# Designing a nanobody against a YgjP-like metallopeptidase domain

The binder covers a largely helical surface on a YgjP-like metallopeptidase domain-containing protein from Actinomycetes. Leucines, a phenylalanine and a glycine form the middle of this patch, with charged side chains around the rim. The binder is a 116-residue nanobody, numbered sequentially rather than by an antibody scheme. All structures and binding effects here are computed, not measured.

Target sequence: MPALISKWEQKLDLKVPRWSIRRMKTKWGSCNRETRHIWINVELAKKHPDCLEYILVHEMTHYLERNHGERFTTLMDGFMPDWRSRRDQLNDAPLAEEDWEQRRA

Starting nanobody: EVQLVESGGGLVQAGGSLRLSCAASGSTVSNNFVGWYRQAPGKQRVVVASITRAGFTEYSNSVKGRFTISRDNAKNTVYLQMNSLKPEDTAVYYCWLFIRGRGTYWGQGTQVTVSS

Computed backbone of the complex, before any changes:
Amino acid sequence: MPALISKWEQKLDLKVPRWSIRRMKTKWGSCNRETRHIWINVELAKKHPDCLEYILVHEMTHYLERNHGERFTTLMDGFMPDWRSRRDQLNDAPLAEEDWEQRRA
Amino acid sequence: EVQLVESGGGLVQAGGSLRLSCAASGSTVSNNFVGWYRQAPGKQRVVVASITRAGFTEYSNSVKGRFTISRDNAKNTVYLQMNSLKPEDTAVYYCWLFIRGRGTYWGQGTQVTVSS
């Protein structure tokens, strides 16, 4: 995790002041806008590393755009052109948290 | 006011090369997130390439190894060098610029047509 966070801090010119790994029932990740704290679901360790990287960049992009509108997807396209493929790979997982997939699209 | 003007499009034979330019005014391309999208007839607009604020480049899989994005800060211009062009690259190419705190800006596009 520290190396991956440092990589994307450099690439995006953003700072992640606090991050934590936690078991989460309904989300693969979250970003607290007030503290700028990023939470990563521990269950991502069971997935292809591309899925973890996608979730990290997704949550970091919330520093720049709050909502999942066209501006957010344009940023994701530029940061990670294959982000939809990685999202689909994550959605192909056997877990029961469909709300994650719908809300992260 | 931020404006982006694309140029350099045209008709080219398959296997050929073109260089697109995107001249910016009202803001700089240095230290900003910039990129290129394209839209083929009847298709959705898709990302081609980008440069982050820090200067890191990203490419869609369909253009990796053939296209190169760059910027010239002195000319306030973003380039897309397109080599080994294919008919599938036929599209209107748009540049875009993201400025933190201000949002995303788009050019009006330049047509690229690749004939077999």

Each candidate is made from, and compared with, the reference: the best design up to that point. Edits are always in the binder.

## 1. Glu58Val

Consider Glu58Val, which is predicted to worsen binding. In CDR2, Glu58 forms a salt bridge with target Lys11 and rests against target Pro81. Valine keeps the proline contact but cannot pair with lysine, and binder Arg100 also loses its hold on target Leu12 and Leu14. Giving up the bridge with nothing in return probably explains the decline, and the edit is dropped.

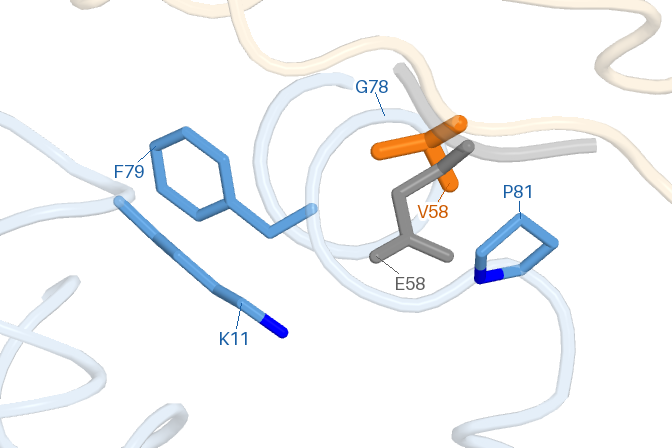
Glu58Val beside target Lys11 and Pro81, with the old side chain gray, the new one orange and target residues blue. Only one of the repeated predictions is pictured each time, with dashes for its possible hydrogen bonds; the discussion ignores those that don't recur across predictions.

## 2. Arg53Gly/Glu58Asp/Thr104Arg

Predicted binding after Arg53Gly/Glu58Asp/Thr104Arg is far worse than that of the reference. The complex cannot be modelled reliably, so only the old contacts offer clues. Glycine removes the CDR2 salt bridge from Arg53 to target Asp13, aspartate shortens the side chain reaching target Lys11, and Arg104 in CDR3 brings positive charge toward target Arg71. Any could contribute, and none is kept.

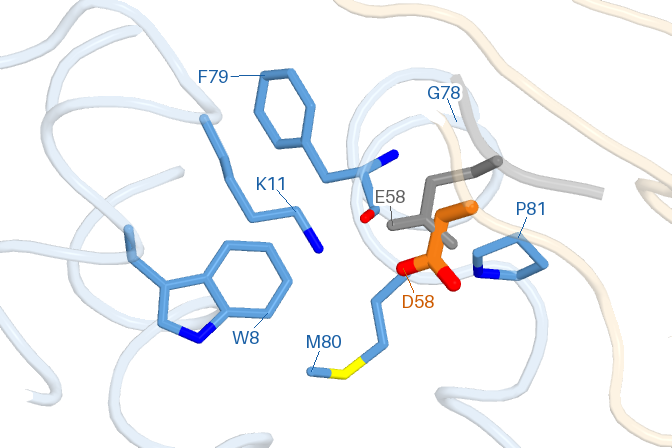
Glu58Asp with target Trp8, Lys11, Phe79 and Pro81.

## 3. Phe98Leu

The change is Phe98Leu, and the binder's hold is expected to loosen. The CDR3 ring of Phe98 lies against target Leu64 and Leu75, whereas leucine reaches only Leu75. Both side chains are hydrophobic, so the larger, flatter one seems to fit this patch better. Phe98 stays.

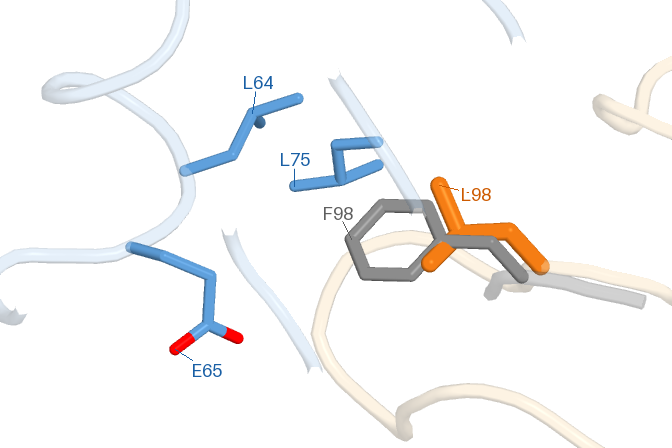
Phe98Leu with target Leu64, Glu65 and Leu75.

## 4. Ser50His/Arg53His/Arg100Val

Once Ser50His/Arg53His/Arg100Val is introduced, the nanobody is predicted to be a much weaker binder. No dependable structure emerges. In the reference, Ser50 in CDR2 hydrogen-bonds to the backbone of target Gly78, Arg53 pairs with target Asp13, and Arg100 in CDR3 bonds to the backbone of target Leu12 and Asp13. Histidine may crowd the first site and lacks a dependable charge for the second, while valine has no polar group for the third. The set is discarded.

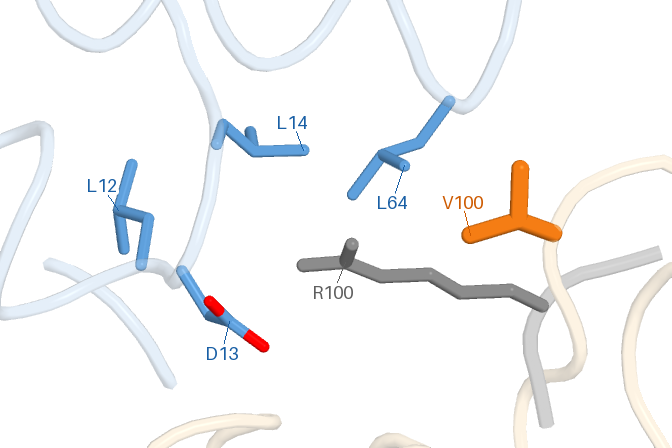
Arg100Val with target Leu12, Asp13, Leu14 and Leu64.

## 5. Ala54Gly/Glu58Pro/Phe98Tyr

The binder with Ala54Gly/Glu58Pro/Phe98Tyr is expected to bind more avidly than the reference. Tyr98 keeps the ring contacts with target Leu64 and Leu75, and adds hydrogen bonds to the Leu64 backbone and to Glu65. In CDR2, Ala54 only grazes the target, while Gly54 makes a backbone-to-backbone hydrogen bond with Lys11. Pro58 gives up the salt bridge but nestles against target Phe79 and Pro81, and binder Phe56 gains contact with target Trp8.

These gains apparently outweigh changes at binder Arg100, which loses its backbone bonds and now sits near the like-charged target Arg36. The three edits share the credit and form the new reference.

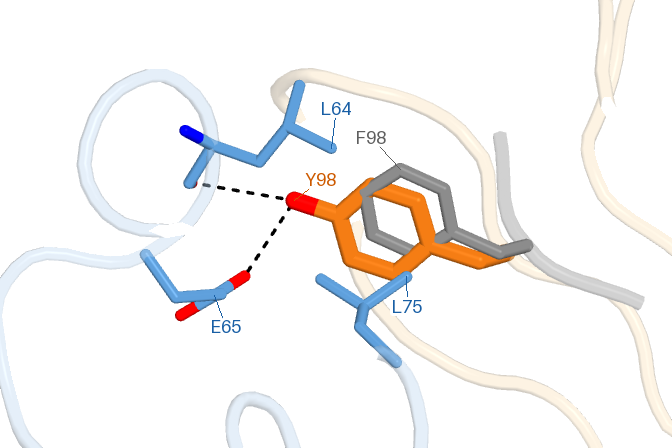
Phe98Tyr with target Leu64, Glu65 and Leu75.

## 6. Pro58Glu/Tyr98Phe/Arg102Glu

With Pro58Glu/Tyr98Phe/Arg102Glu, predicted binding deteriorates sharply. Glu58 regains the salt bridge to target Lys11 but leaves Phe79, Phe98 lacks the tyrosine's hydrogen bonds, and binder Phe56 loses target Trp8. Position 102 in CDR3 only skims target Arg71 with either charge. The restored bridge does not appear to cover the losses, and the reference stands.

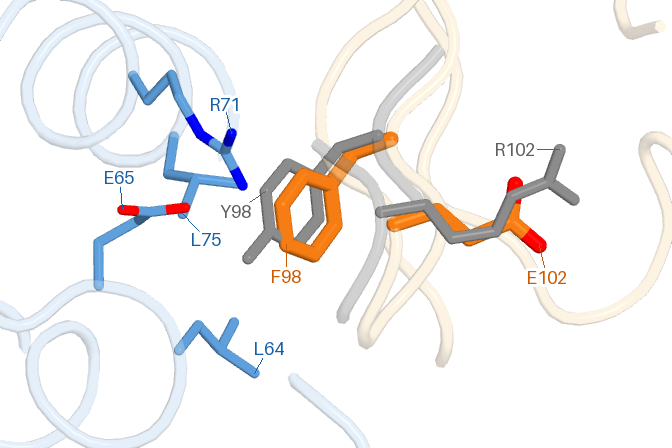
Tyr98Phe and Arg102Glu with target Leu64, Glu65, Arg71 and Leu75.

## 7. Thr52Asp/Tyr98His

Consider Thr52Asp/Tyr98His, which is predicted to worsen binding greatly. The variant's placement is uncertain. Thr52 in CDR2 hydrogen-bonds to the backbone of target Lys11 and touches Leu12 and Phe79, a greasy setting that probably disfavors a carboxylate. Histidine also offers the target's leucines less ring surface than Tyr98 does. Neither edit is kept.

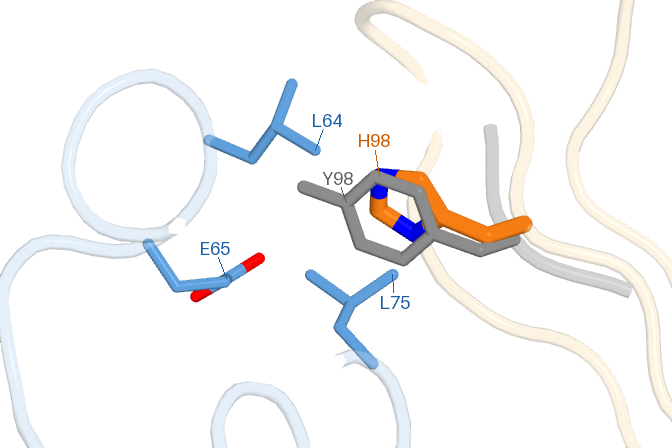
Tyr98His laid onto the earlier design's pose, with target Leu64, Glu65 and Leu75.

## 8. Pro58Arg/Arg100Asn

Modelled binding after Pro58Arg/Arg100Asn is much worse than that of the reference. Arg58 still touches target Pro81, but loses Phe79 and places its charge near target Lys11 and Arg86. Binder Phe56 again loses target Trp8. Asn100 keeps the contact with target Leu64 and removes the like-charge pairing with Arg36, so repulsion at position 58 is the likelier cause. Both edits are dropped.

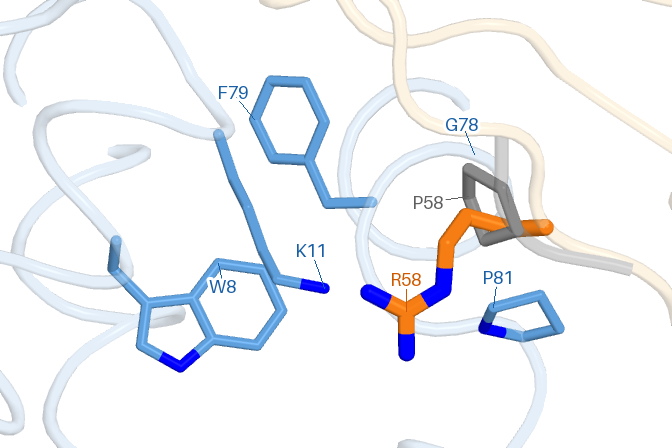
Pro58Arg with target Trp8, Lys11, Phe79 and Pro81.

## 9. Gly54Lys/Tyr98Lys/Gly103Leu

The change is Gly54Lys/Tyr98Lys/Gly103Leu, and the expected hold is far looser. The model gives no trustworthy arrangement. Lys54 adds bulk and charge where the binder's backbone meets target Lys11, and Lys98 replaces a ring suited to the target's leucines. Gly103 in CDR3 hardly contacts target Arg71, though leucine might restrict the loop. The reference is unchanged.

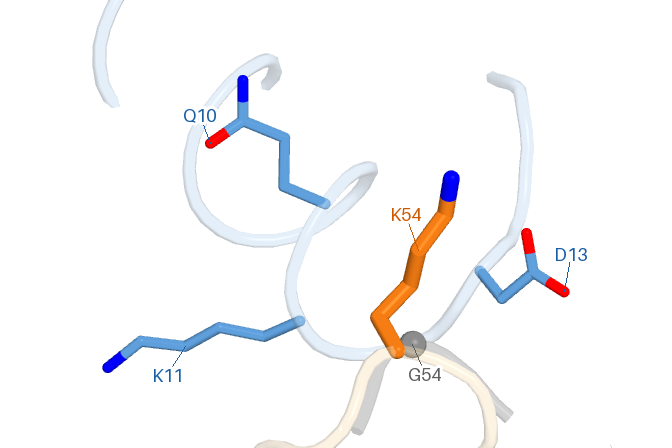
Gly54Lys with target Gln10, Lys11 and Asp13.

## 10. Thr52Tyr/Tyr98His

Once Thr52Tyr/Tyr98His is introduced, the nanobody becomes a far weaker binder in the prediction. Tyr52 bonds to the backbone of target Gly78 and Phe79, but abandons threonine's contacts with Lys11 and Leu12. Binder Pro58 loses target Phe79, suggesting that the big ring disturbs its neighbors. His98 holds target Glu65 and Leu75 but misses Leu64. New contacts from binder Arg53 and Phe56 do not rescue the pair, which is discarded.

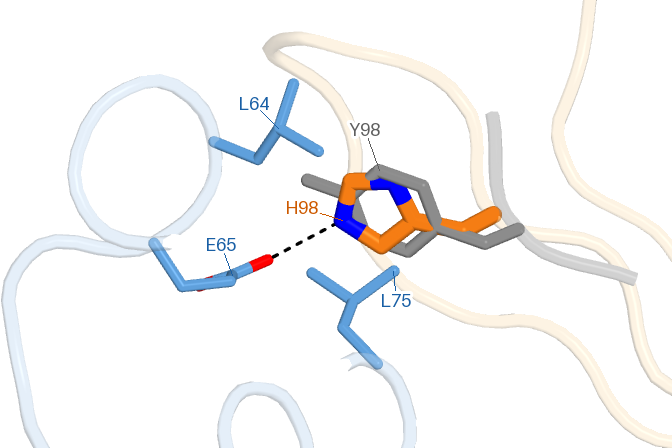
Tyr98His with target Leu64, Glu65 and Leu75.

## 11. Pro58Tyr/Tyr98Gly

The binder with Pro58Tyr/Tyr98Gly is expected to bind far less avidly than the reference. Its new contacts cannot be assigned reliably. Glycine removes the entire side chain that serves target Leu64, Glu65 and Leu75, and tyrosine may be too large for proline's place against target Phe79 and Pro81. Neither edit carries forward.

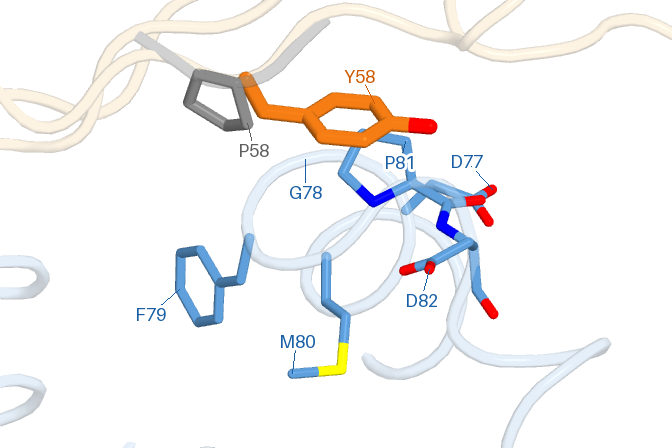
Pro58Tyr laid onto the earlier design's pose, with target Asp77 through Asp82.

## 12. Arg53Lys/Gly54Ser/Tyr98His

With Arg53Lys/Gly54Ser/Tyr98His, predicted binding deteriorates. Lys53 preserves the salt bridge with target Asp13, and Ser54 hydrogen-bonds to the backbone of target Gln10 and Lys11. The clearest loss is at His98, which again keeps target Glu65 and Leu75 but lets go of Leu64. That is a plausible cause, though not an isolated one, and the reference stands.

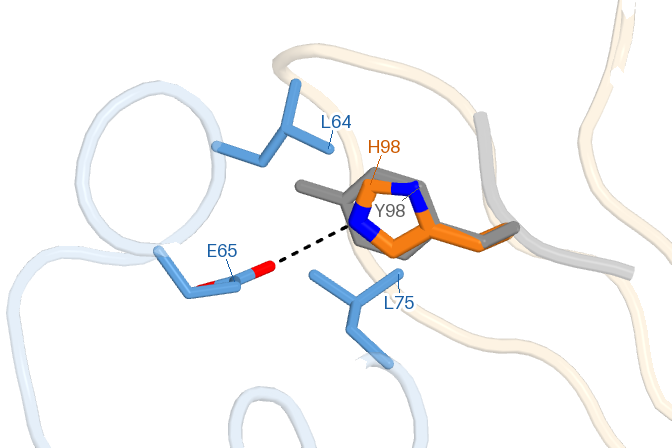
Tyr98His with target Leu64, Glu65 and Leu75.

## 13. Thr104Tyr

Consider Thr104Tyr, which is predicted to leave binding about the same. Thr104 merely brushes target Arg71 and Thr74. Tyrosine lies against both and Leu75, and hydrogen-bonds to the backbone of Thr74 and Leu75. However, binder Pro58, Trp96 and Tyr98 lose packing against target Phe79, Thr74 and Glu65, respectively. Gains and losses seem to cancel, and Thr104 stays.

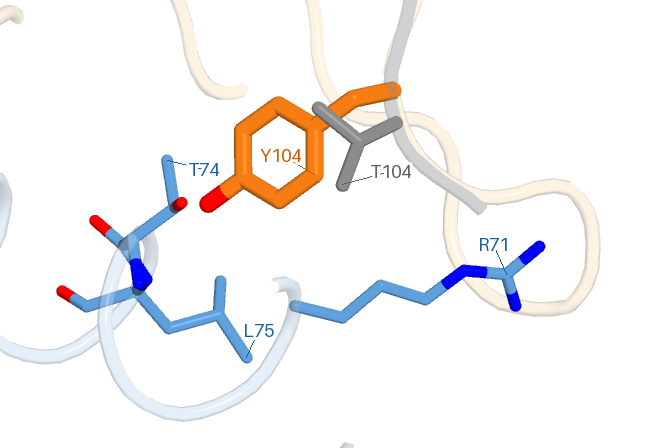
Thr104Tyr with target Arg71, Thr74 and Leu75.

## 14. Ser50Thr

Predicted binding after Ser50Thr is better than that of the reference. Threonine touches target Gly78 and bonds to its backbone just as serine does, while framework Tyr37 in the binder loses its contacts with target Asp77. The contacts do not explain the gain, although the extra methyl group may fill space or steady the hydroxyl. This candidate becomes the reference.

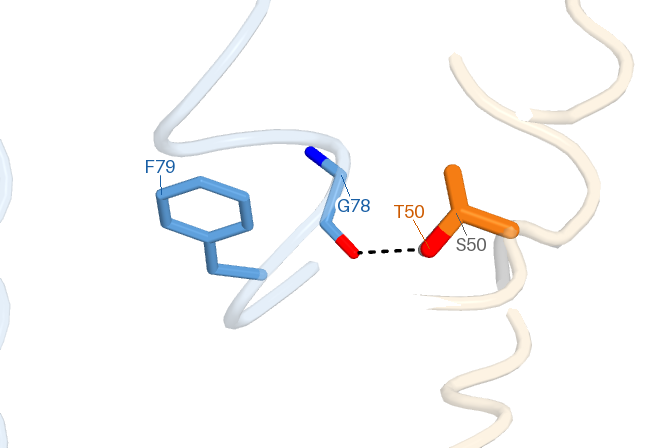
Ser50Thr with target Gly78 and Phe79.

## 15. Phe56Arg/Tyr98Thr

The change is Phe56Arg/Tyr98Thr, and the predicted hold is much looser. No credible complex results. Phe56 in CDR2 rests against target Trp8 and Lys11, where arginine would bring a like charge to the lysine. Thr98 keeps a hydroxyl but is probably too short to span target Leu64, Glu65 and Leu75. Both edits are dropped.

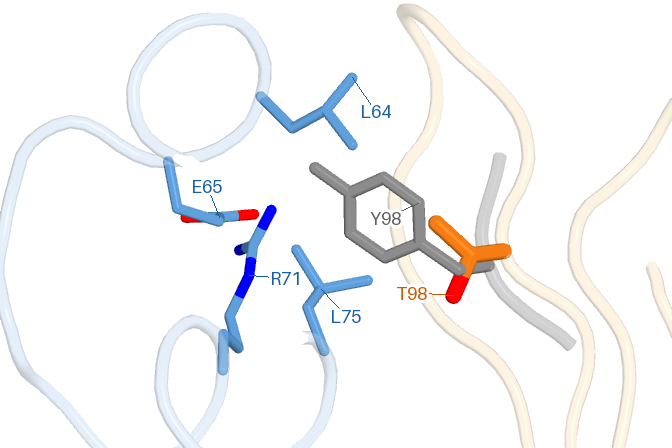
Tyr98Thr laid onto the earlier design's pose, with target Leu64, Glu65, Arg71 and Leu75.

## 16. Phe33Asn/Thr104Leu

Once Phe33Asn/Thr104Leu is introduced, the nanobody is predicted to be a tighter binder. In CDR1, Phe33 touches target Leu12, Leu64 and Phe79, while Asn33 keeps only Phe79. Leu104 turns a marginal position into one lying against target Glu70, Arg71 and Thr74.

Binder Tyr37 trades a backbone bond with target Thr74 for its former contacts with Asp77, binder Thr52 gains target Phe79, and binder Trp96 loses target Leu75. Added packing and a resettled interface may both help, but neither edit is tested alone. Both carry forward.

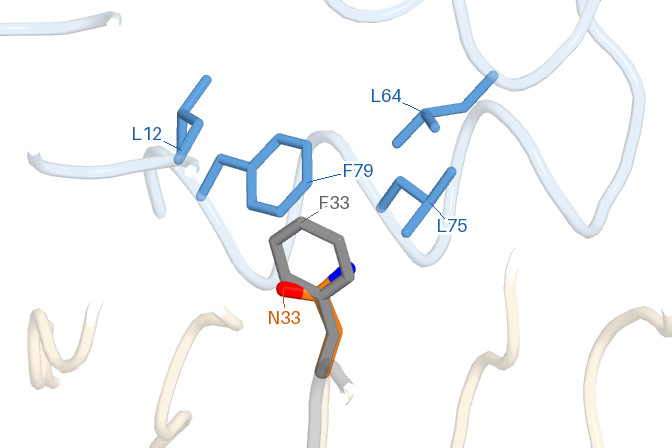
Phe33Asn with target Leu12, Leu64, Leu75 and Phe79.

## The best design

Candidate 16 is the best overall, carrying Phe33Asn/Ser50Thr/Ala54Gly/Glu58Pro/Phe98Tyr/Thr104Leu. Its interface is modelled with confidence, and its predicted binding is far better than that of the starting nanobody.

Final sequence: EVQLVESGGGLVQAGGSLRLSCAASGSTVSNNNVGWYRQAPGKQRVVVATITRGGFTPYSNSVKGRFTISRDNAKNTVYLQMNSLKPEDTAVYYCWLYIRGRGLYWGQGTQVTVSS

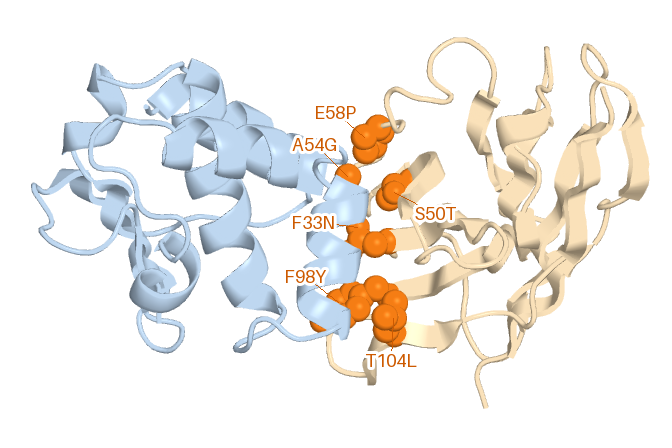
The final complex, with the target pale blue, the binder pale orange and side chains that differ from the start as orange spheres.

## What this target wants from a binder

The predictions favor an aromatic ring at binder position 98, preferably tyrosine, which covers target Leu64 and Leu75 while hydrogen-bonding to the Leu64 backbone and Glu65. In CDR2, they favor threonine at 50 and 52 for the backbone of target Gly78 and Lys11, a positive charge at 53 for Asp13, and phenylalanine at 56 for Trp8 and Lys11.

The binder's Tyr37, Val47, Trp96 and Trp106 cover target Thr74, Asp77 and Pro81, and are never varied. Asn33, Gly54, Pro58 and Leu104 belong to the preferred design, though each is supported only in combination with other edits.

The predictions disfavor smaller or non-aromatic residues at 98. With less certainty, because the edits come in groups, they also disfavor bulk at 50 and 52, a negative charge at 52, and positive charges at 54, 56 or 58 near target Lys11. Extra contacts bring no predicted benefit when they come at the expense of existing ones.